# Reshaping a nanobody against the phosphocarrier protein HPr

The surface covered by the nanobody in this study lay across helices and neighbouring loops of the phosphocarrier protein HPr from Planctomycetaceae. It combined exposed hydrophobic side chains with polar ones, including histidines. All structures and outcomes here were computed rather than measured, and real binding may differ.

Target sequence: MTESSRAERTVTVTMPHGLHMVPCSEIAKYVRDFSGEVRIRRDDVSADAHSVFDLLQLQAEQGSLLVLEASGEGAESIVDGLARLFEAEFHVER

Starting nanobody: QVQLVESGGGLVQPGGRLRLSCAASGFTNDDYVPQWYRQSPGTERELVAAIFERGKVQDYGDSVKGRFTISRDNAKTTVYLEMNSLKPEDTATYYCSANQVIDSYWGRGTQVTVSS

A model of the two together, with the target as the first chain:
Amino acid sequence: MTESSRAERTVTVTMPHGLHMVPCSEIAKYVRDFSGEVRIRRDDVSADAHSVFDLLQLQAEQGSLLVLEASGEGAESIVDGLARLFEAEFHVER
Amino acid sequence: QVQLVESGGGLVQPGGRLRLSCAASGFTNDDYVPQWYRQSPGTERELVAAIFERGKVQDYGDSVKGRFTISRDNAKTTVYLEMNSLKPEDTATYYCSANQVIDSYWGRGTQVTVSS
């Protein structure tokens, strides 16, 4: 029985505009077909990564530390991919 | 150039209702995502409501779900927040906001006070 049941990683928001509409939409698109749970947490606020509204509510500004959390088959891969998107600042111009 | 101007705030009793308006001008098209935020002194700003997909998908914070309705009138370039069953906890400055691509725009806010 092969299970990669949970993964977690801390990232820093580096983009100047923070986690507003564009990166939130890109996150939701990236996780859309992942059947497991993906959550992103800032301090005590946790967001379902499938929900653009939840992600916007994080109101994470540049410099914020976020914890990426996933469970289900492929959790480590989905977390690694999200971390790479944060590192690339979601390929947003400027 | 882009301006967001809120109106409609005021003092209301618990259980009352208010309709906030946000006049949006200066946008070159209607692909922006309207949002309402609120903030009480000493607290973090809270996302209250947003309209996605050019007005087709609305979502709300848990504390206002079922009581507040966000809507948009493109002909008048106005965004609304209808607030029903108001509680003292809804007391805050309400800000209209909009995202267009990477740009974020904010109004100056309108005060809503819910008190006996």

Residues are numbered sequentially along each chain, without an antibody numbering scheme. Initially, the binder's CDR2 and framework L47 covered a hydrophobic patch around target F53 and L56, while CDR3 lay against target H17, H20 and R94. In each round, a script changed the parent sequence, meaning the best binder so far.

## Round 1

Changing V to P at position 33 and D to R at position 103 gave a variant that scored far below the parent sequence. Binder V33, in CDR1, had packed against target M21, and D103, in CDR3, had formed a salt bridge with target R94. The complex could no longer be placed reliably, perhaps because proline constrained the loop or the two arginines repelled each other.

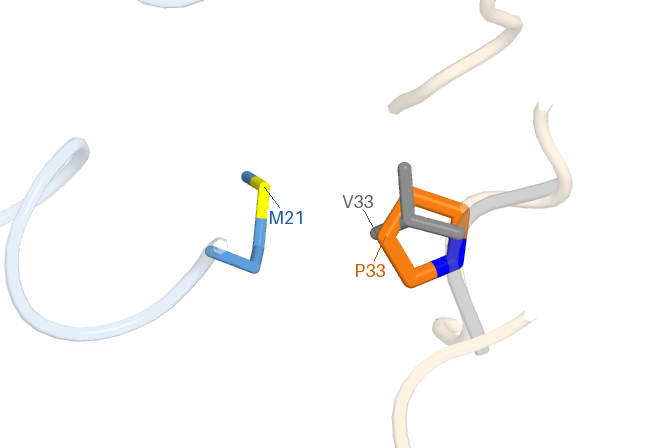
V to P at position 33 near target M21, overlaid on the parent's pose, with the old side chain gray, the new one orange and target residues blue. These views use one predicted model apiece and draw its polar contacts as dashes; the description keeps to bonds found in a majority of the models.

## Round 2

With D to F at position 59 and V to H at position 101, the design scored far below its parent. Binder D59, in CDR2, had rested against target F53, while V101, in CDR3, grazed target H20 and V22. No dependable pose emerged, and either new ring may have crowded the interface.

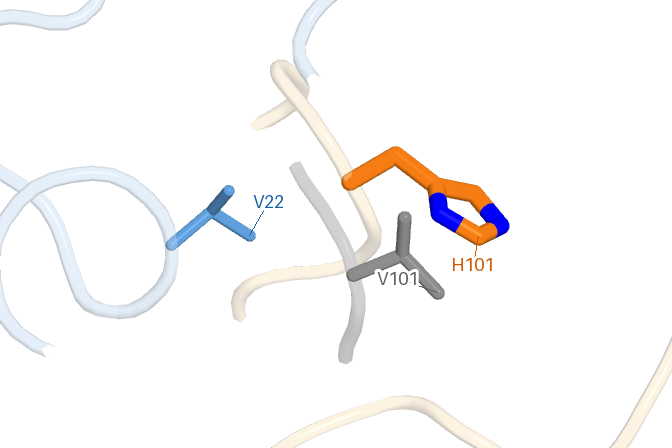
V to H at position 101, beside target V22.

## Round 3

Three CDR3 changes, V to G at position 101, I to R at position 102 and D to R at position 103, scored far below the parent sequence. Binder I102 had lain against target H17, H20 and R94. The new arrangement was uncertain, but two arginines near target R94 plausibly replaced charge attraction with repulsion.

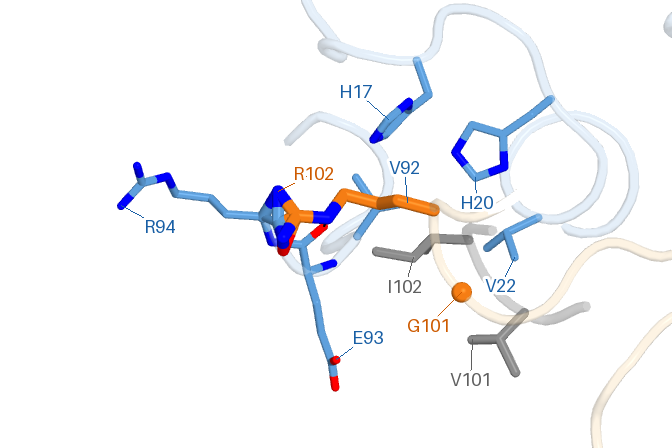
I to R at position 102 and V to G at position 101, with target H17, H20, V22 and R94.

## Round 4

The CDR2 changes F to N at position 52 and D to G at position 59 scored far above the parent sequence and were carried forward. Binder F52 had contacted target M21, V52, F53 and L56, whereas asparagine only brushed M21. Glycine likewise kept little of the aspartate's contact with target F53.

Binder Q35, A50 and Q58 now packed against target M21, although framework contacts with target R42 and Q59 and a hydrogen bond to target Q57 were lost. Smaller side chains may have let the nanobody settle differently around the methionine.

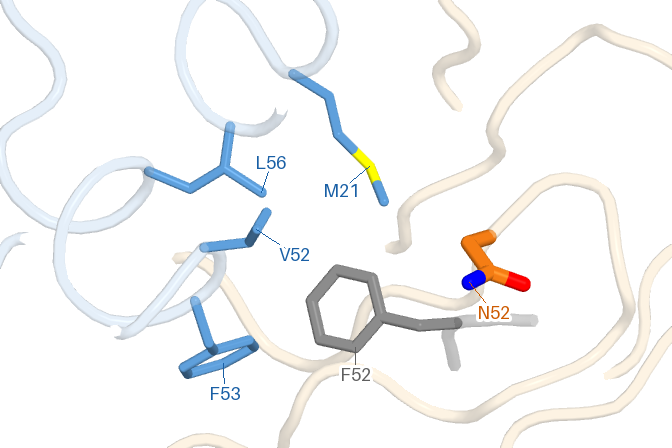
F to N at position 52, with target M21, V52, F53 and L56.

## Round 5

Changing P to V at position 34 and V to G at position 101 produced a design that scored far above its parent and replaced it. Binder position 34, in CDR1, still only skimmed target M21, and position 101 stayed marginally near target H20 and V22 while losing a faint contact with V92. These contacts did not explain the gain, which may have come from altered backbone freedom.

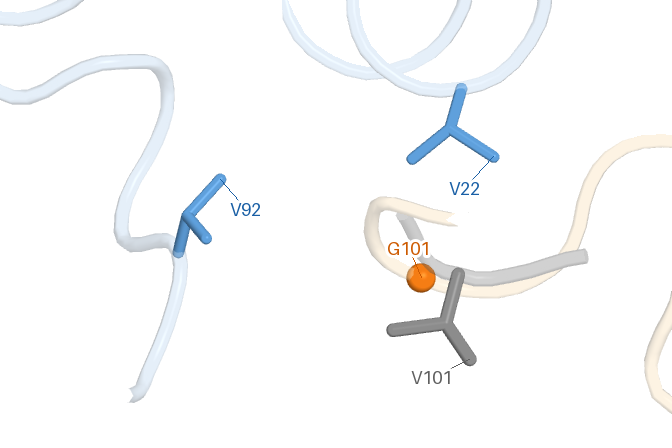
V to G at position 101, with target V22 and V92.

## Round 6

A variant with N to G at position 52, I to L at position 102 and D to L at position 103 scored below the parent sequence. Binder I102 had only grazed target H17 and H20, whereas leucine packed against target F90 and H91 and made a backbone hydrogen bond with H20. Binder positions 52 and 103 remained peripheral. Added contact did not ensure a better prediction.

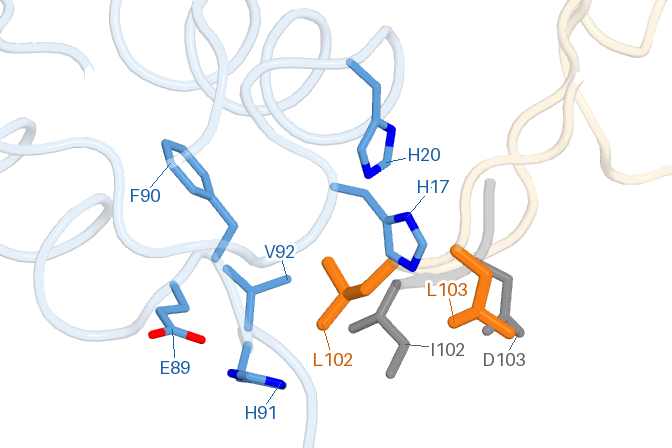
I to L at position 102 and D to L at position 103, with target H17, H20, F90 and H91.

## Round 7

Together, V to Y at position 33, A to Y at position 50 and S to T at position 104 scored far below the parent. Binder V33 and A50 had both met target M21, with A50, in CDR2, also touching target F53. Binder S104, in CDR3, had lain against target H17. The pose became unreliable, possibly because two tyrosines could not fit around the methionine.

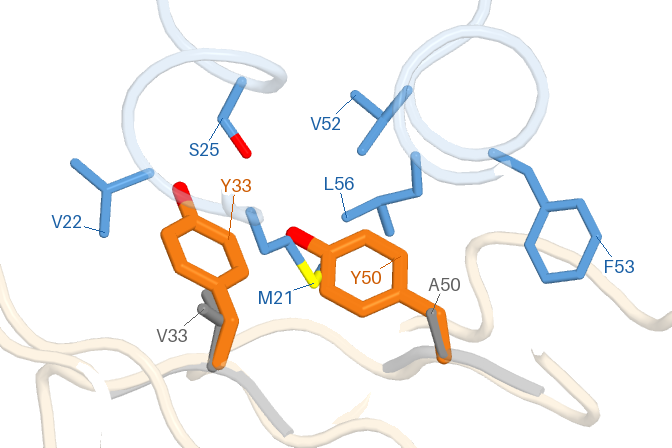
V to Y at position 33 and A to Y at position 50, overlaid on the parent's pose near target M21, V22 and F53.

## Round 8

The changes I to Y at position 51, N to Q at position 52 and G to R at position 59 put the design far below the parent sequence. These CDR2 residues had made only glancing contact, the first two with target M21 and the third with target F53. No convincing complex was predicted. Every replacement was larger, suggesting that lightly contacting positions might still have little room.

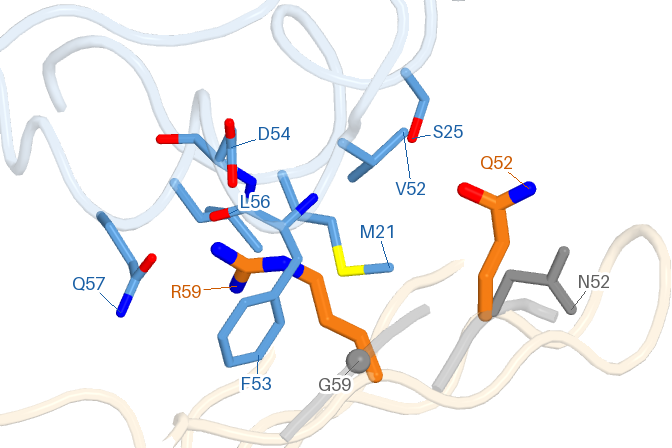
G to R at position 59 and N to Q at position 52, overlaid on the parent's pose near target M21, F53 and Q57.

## Round 9

With V to L at position 33, Q to A at position 58 and I to D at position 102, the variant scored above the parent sequence and took its place. The longer binder L33 reached target V22 as well as M21. In CDR2, A58 packed against target V52, whereas glutamine had met M21. Binder D102 exchanged faint contacts with target H17 and H20 for packing and a hydrogen bond with target H91, a natural partner for a carboxylate. Binder N99 lost a hydrogen bond to target H20. No single change could be credited with the net gain.

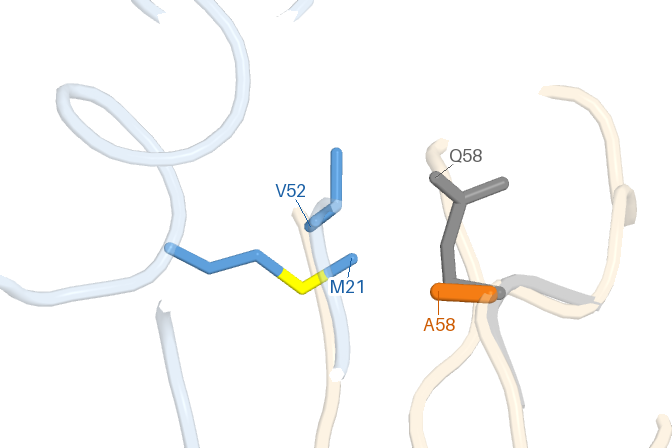
Q to A at position 58, with target M21 and V52.

## Round 10

Changing Q to G at position 100 and G to D at position 101 yielded a design that scored below its parent. Both CDR3 positions stayed at the fringe, near target V22, with position 100 now also brushing target H20. The contacts offered no clear explanation, though moving the glycine may have altered the loop's preferred shape.

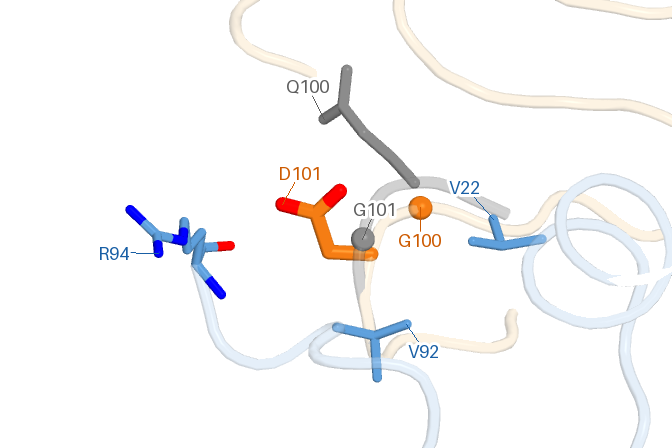
G to D at position 101 and Q to G at position 100, with target V22, V92 and R94.

## Round 11

The combination of L to E at position 33, I to W at position 51 and S to T at position 104 scored far below the parent sequence. Its pose was unresolved. Glutamate brought charge where leucine had covered the hydrophobic target M21 and V22, a likely mismatch. The bulky tryptophan, or threonine where serine had met target H17, could also have contributed.

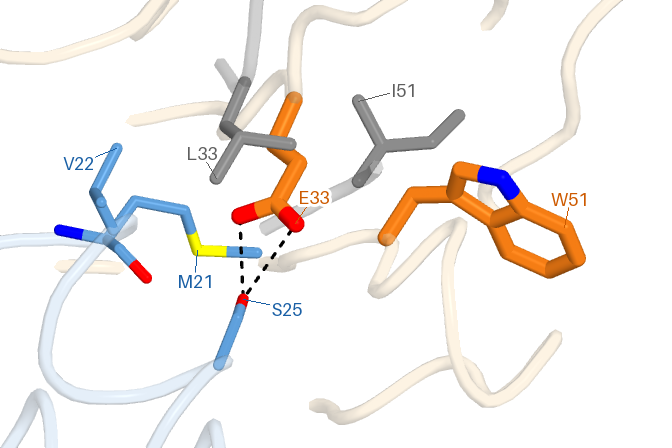
L to E at position 33 and I to W at position 51, with target M21, V22 and S25.

## Round 12

After G to L at position 59 and N to L at position 99, the design scored far below its parent. Binder N99, in CDR3, had packed against target H20 and hydrogen-bonded to the backbone of target M21, a bond that a leucine side chain cannot make. The other leucine added bulk beside target F53. Either could explain why no trustworthy pose was found.

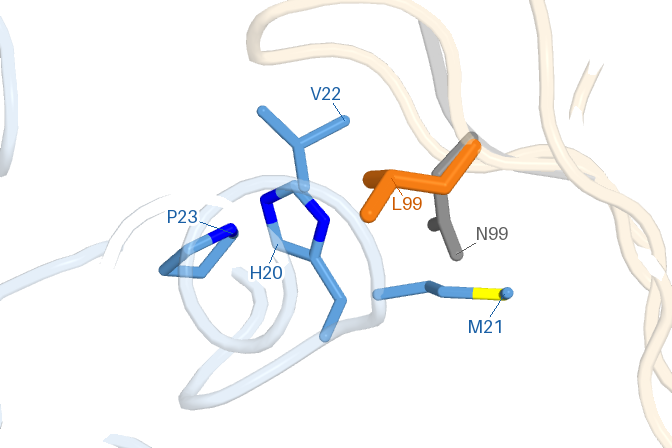
N to L at position 99, overlaid on the parent's pose near target H20, M21 and V22.

## Round 13

A design carrying N to M at position 52, N to D at position 99 and Q to D at position 100 scored far below the parent sequence. Binder D99 kept the bond to the target M21 backbone and added one to target H20, while binder D102 and D103 gained hydrogen bonds with target H17. Binder M52 and D100 made only slight contacts. However, binder L33 lost target V22, and binder Q35 and A50 lost target M21. The new polar bonds apparently did not make up for that packing.

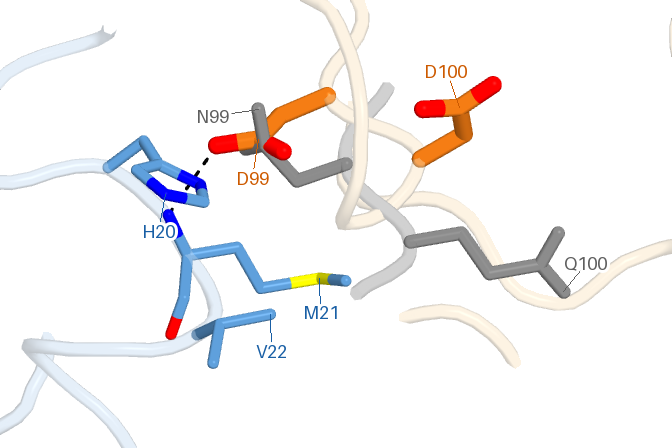
N to D at position 99 and Q to D at position 100, with target H20, M21 and V22.

## Round 14

Changing V to L at position 34, A to S at position 58 and G to S at position 59 left the variant far below its parent, with no reliable placement. Binder V34 had only skimmed target M21, while A58 had packed against target V52 and G59 had grazed target F53. Hydroxyl groups may have suited this nonpolar patch poorly.

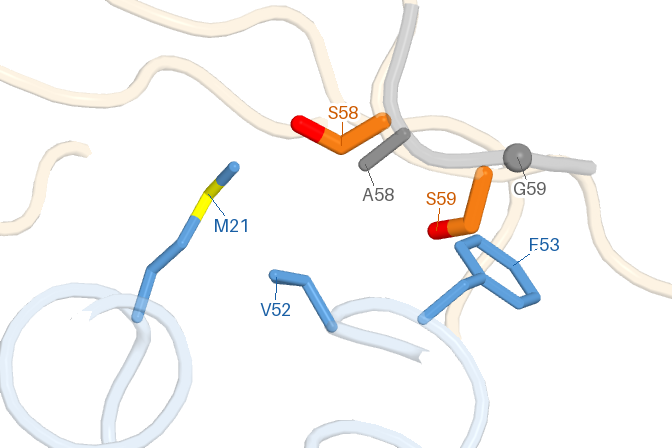
A to S at position 58 and G to S at position 59, overlaid on the parent's pose near target V52 and F53.

## Round 15

The pair V to F at position 34 and D to W at position 102 scored far below the parent sequence. Tryptophan packed against target V22, F90 and H91 but gave up the aspartate's hydrogen bond to H91. Binder R45 gained a hydrogen bond with target Q59, and binder F34 remained marginal to target M21. Losing the H91 bond may have mattered, as might strain from phenylalanine within the nanobody.

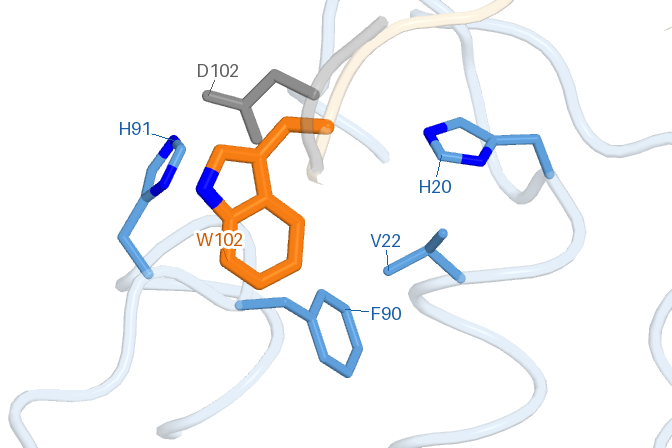
D to W at position 102, with target V22, F90 and H91.

## Round 16

With L to I at position 33 and A to T at position 58, the design scored far below its parent. The model could not place it with confidence. Binder L33 had covered target M21 and V22, and A58 had met target V52. Since valine had been accommodated at position 33 earlier, branching there seemed a less likely cause than a polar, branched threonine against target V52.

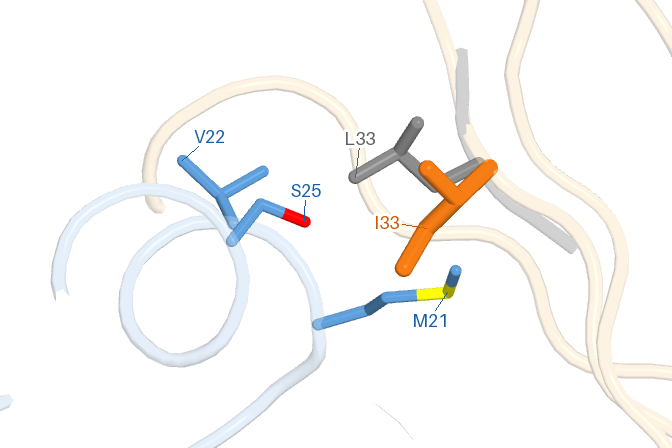
L to I at position 33, overlaid on the parent's pose near target M21, V22 and S25.

## Round 17

The changes L to V at position 33 and V to L at position 34 scored about level with the parent sequence, which was retained. Binder V33 kept target M21 but lost V22, and L34 stayed at the edge of M21. Reaching target V22 therefore seemed dispensable. The tolerance of L34 also pointed to the serines as the likelier problem in round 14.

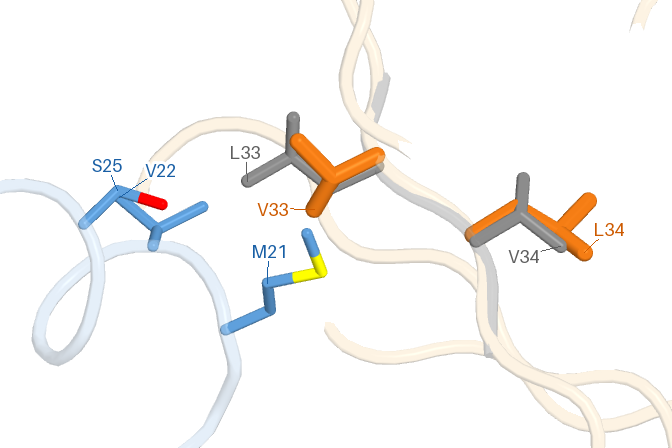
L to V at position 33 and V to L at position 34, with target M21, V22 and S25.

## Round 18

Changing L to E at position 33 and N to D at position 52 gave a design that scored far below the parent sequence. Binder E33 still packed against target M21 and hydrogen-bonded to the backbone of target V22, while D52 only brushed M21. Binder R45 gained a hydrogen bond with target Q59, but binder A58 and D102 lost their packing against target V52 and H91, respectively. Two acids near the methionine may have been costly to strip of water.

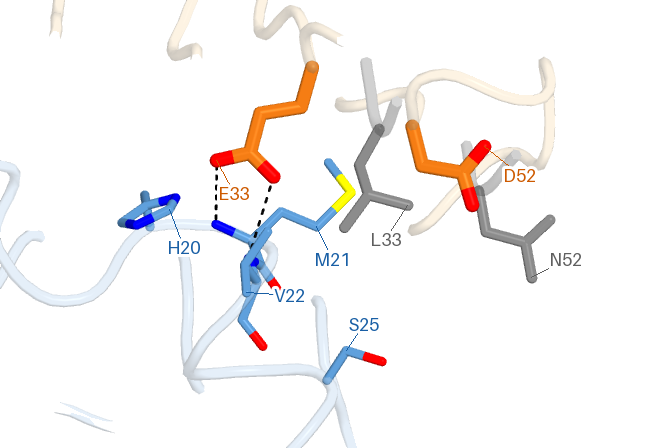
L to E at position 33 and N to D at position 52, with target H20, M21 and V22.

## What the predictions favored at this surface

The best design came from round 9 and included the changes from rounds 4 and 5. It scored far above the starting nanobody and had a confidently predicted interface.

Final nanobody: QVQLVESGGGLVQPGGRLRLSCAASGFTNDDYLVQWYRQSPGTERELVAAINERGKVAGYGDSVKGRFTISRDNAKTTVYLEMNSLKPEDTATYYCSANQGDDSYWGRGTQVTVSS

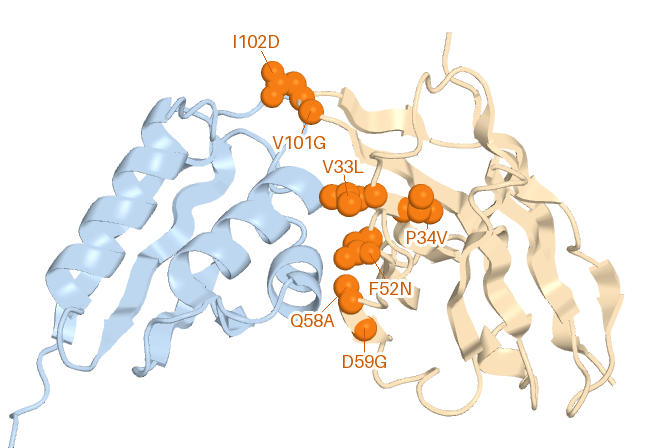
The whole final complex, with the target pale blue, the binder pale orange and side chains that differ from the start as orange spheres.

The predictions favored enclosing target M21 with modest side chains: leucine or valine at binder position 33, Q35, A50, and N99, whose amide bonded to the target backbone. The hydrophobic patch was covered by binder L47 against target F53, L56 and Q57, A50 against F53, and A58 against V52. Small residues accompanied this arrangement, namely binder N52, G59 and G101. At the polar edges, binder D102 hydrogen-bonded to target H91, S104 met target H17, and R45 made a backbone hydrogen bond with target Q59.

Because changes came in groups, the warnings remain inferences. The predictions disfavored designs with bulky residues at binder positions 50 to 52, anything larger than glycine at 59, hydroxyl groups at 58, glutamate at 33, or arginine at 103 near target R94. They preferred a close fit around target M21 to extra contacts gained at its expense.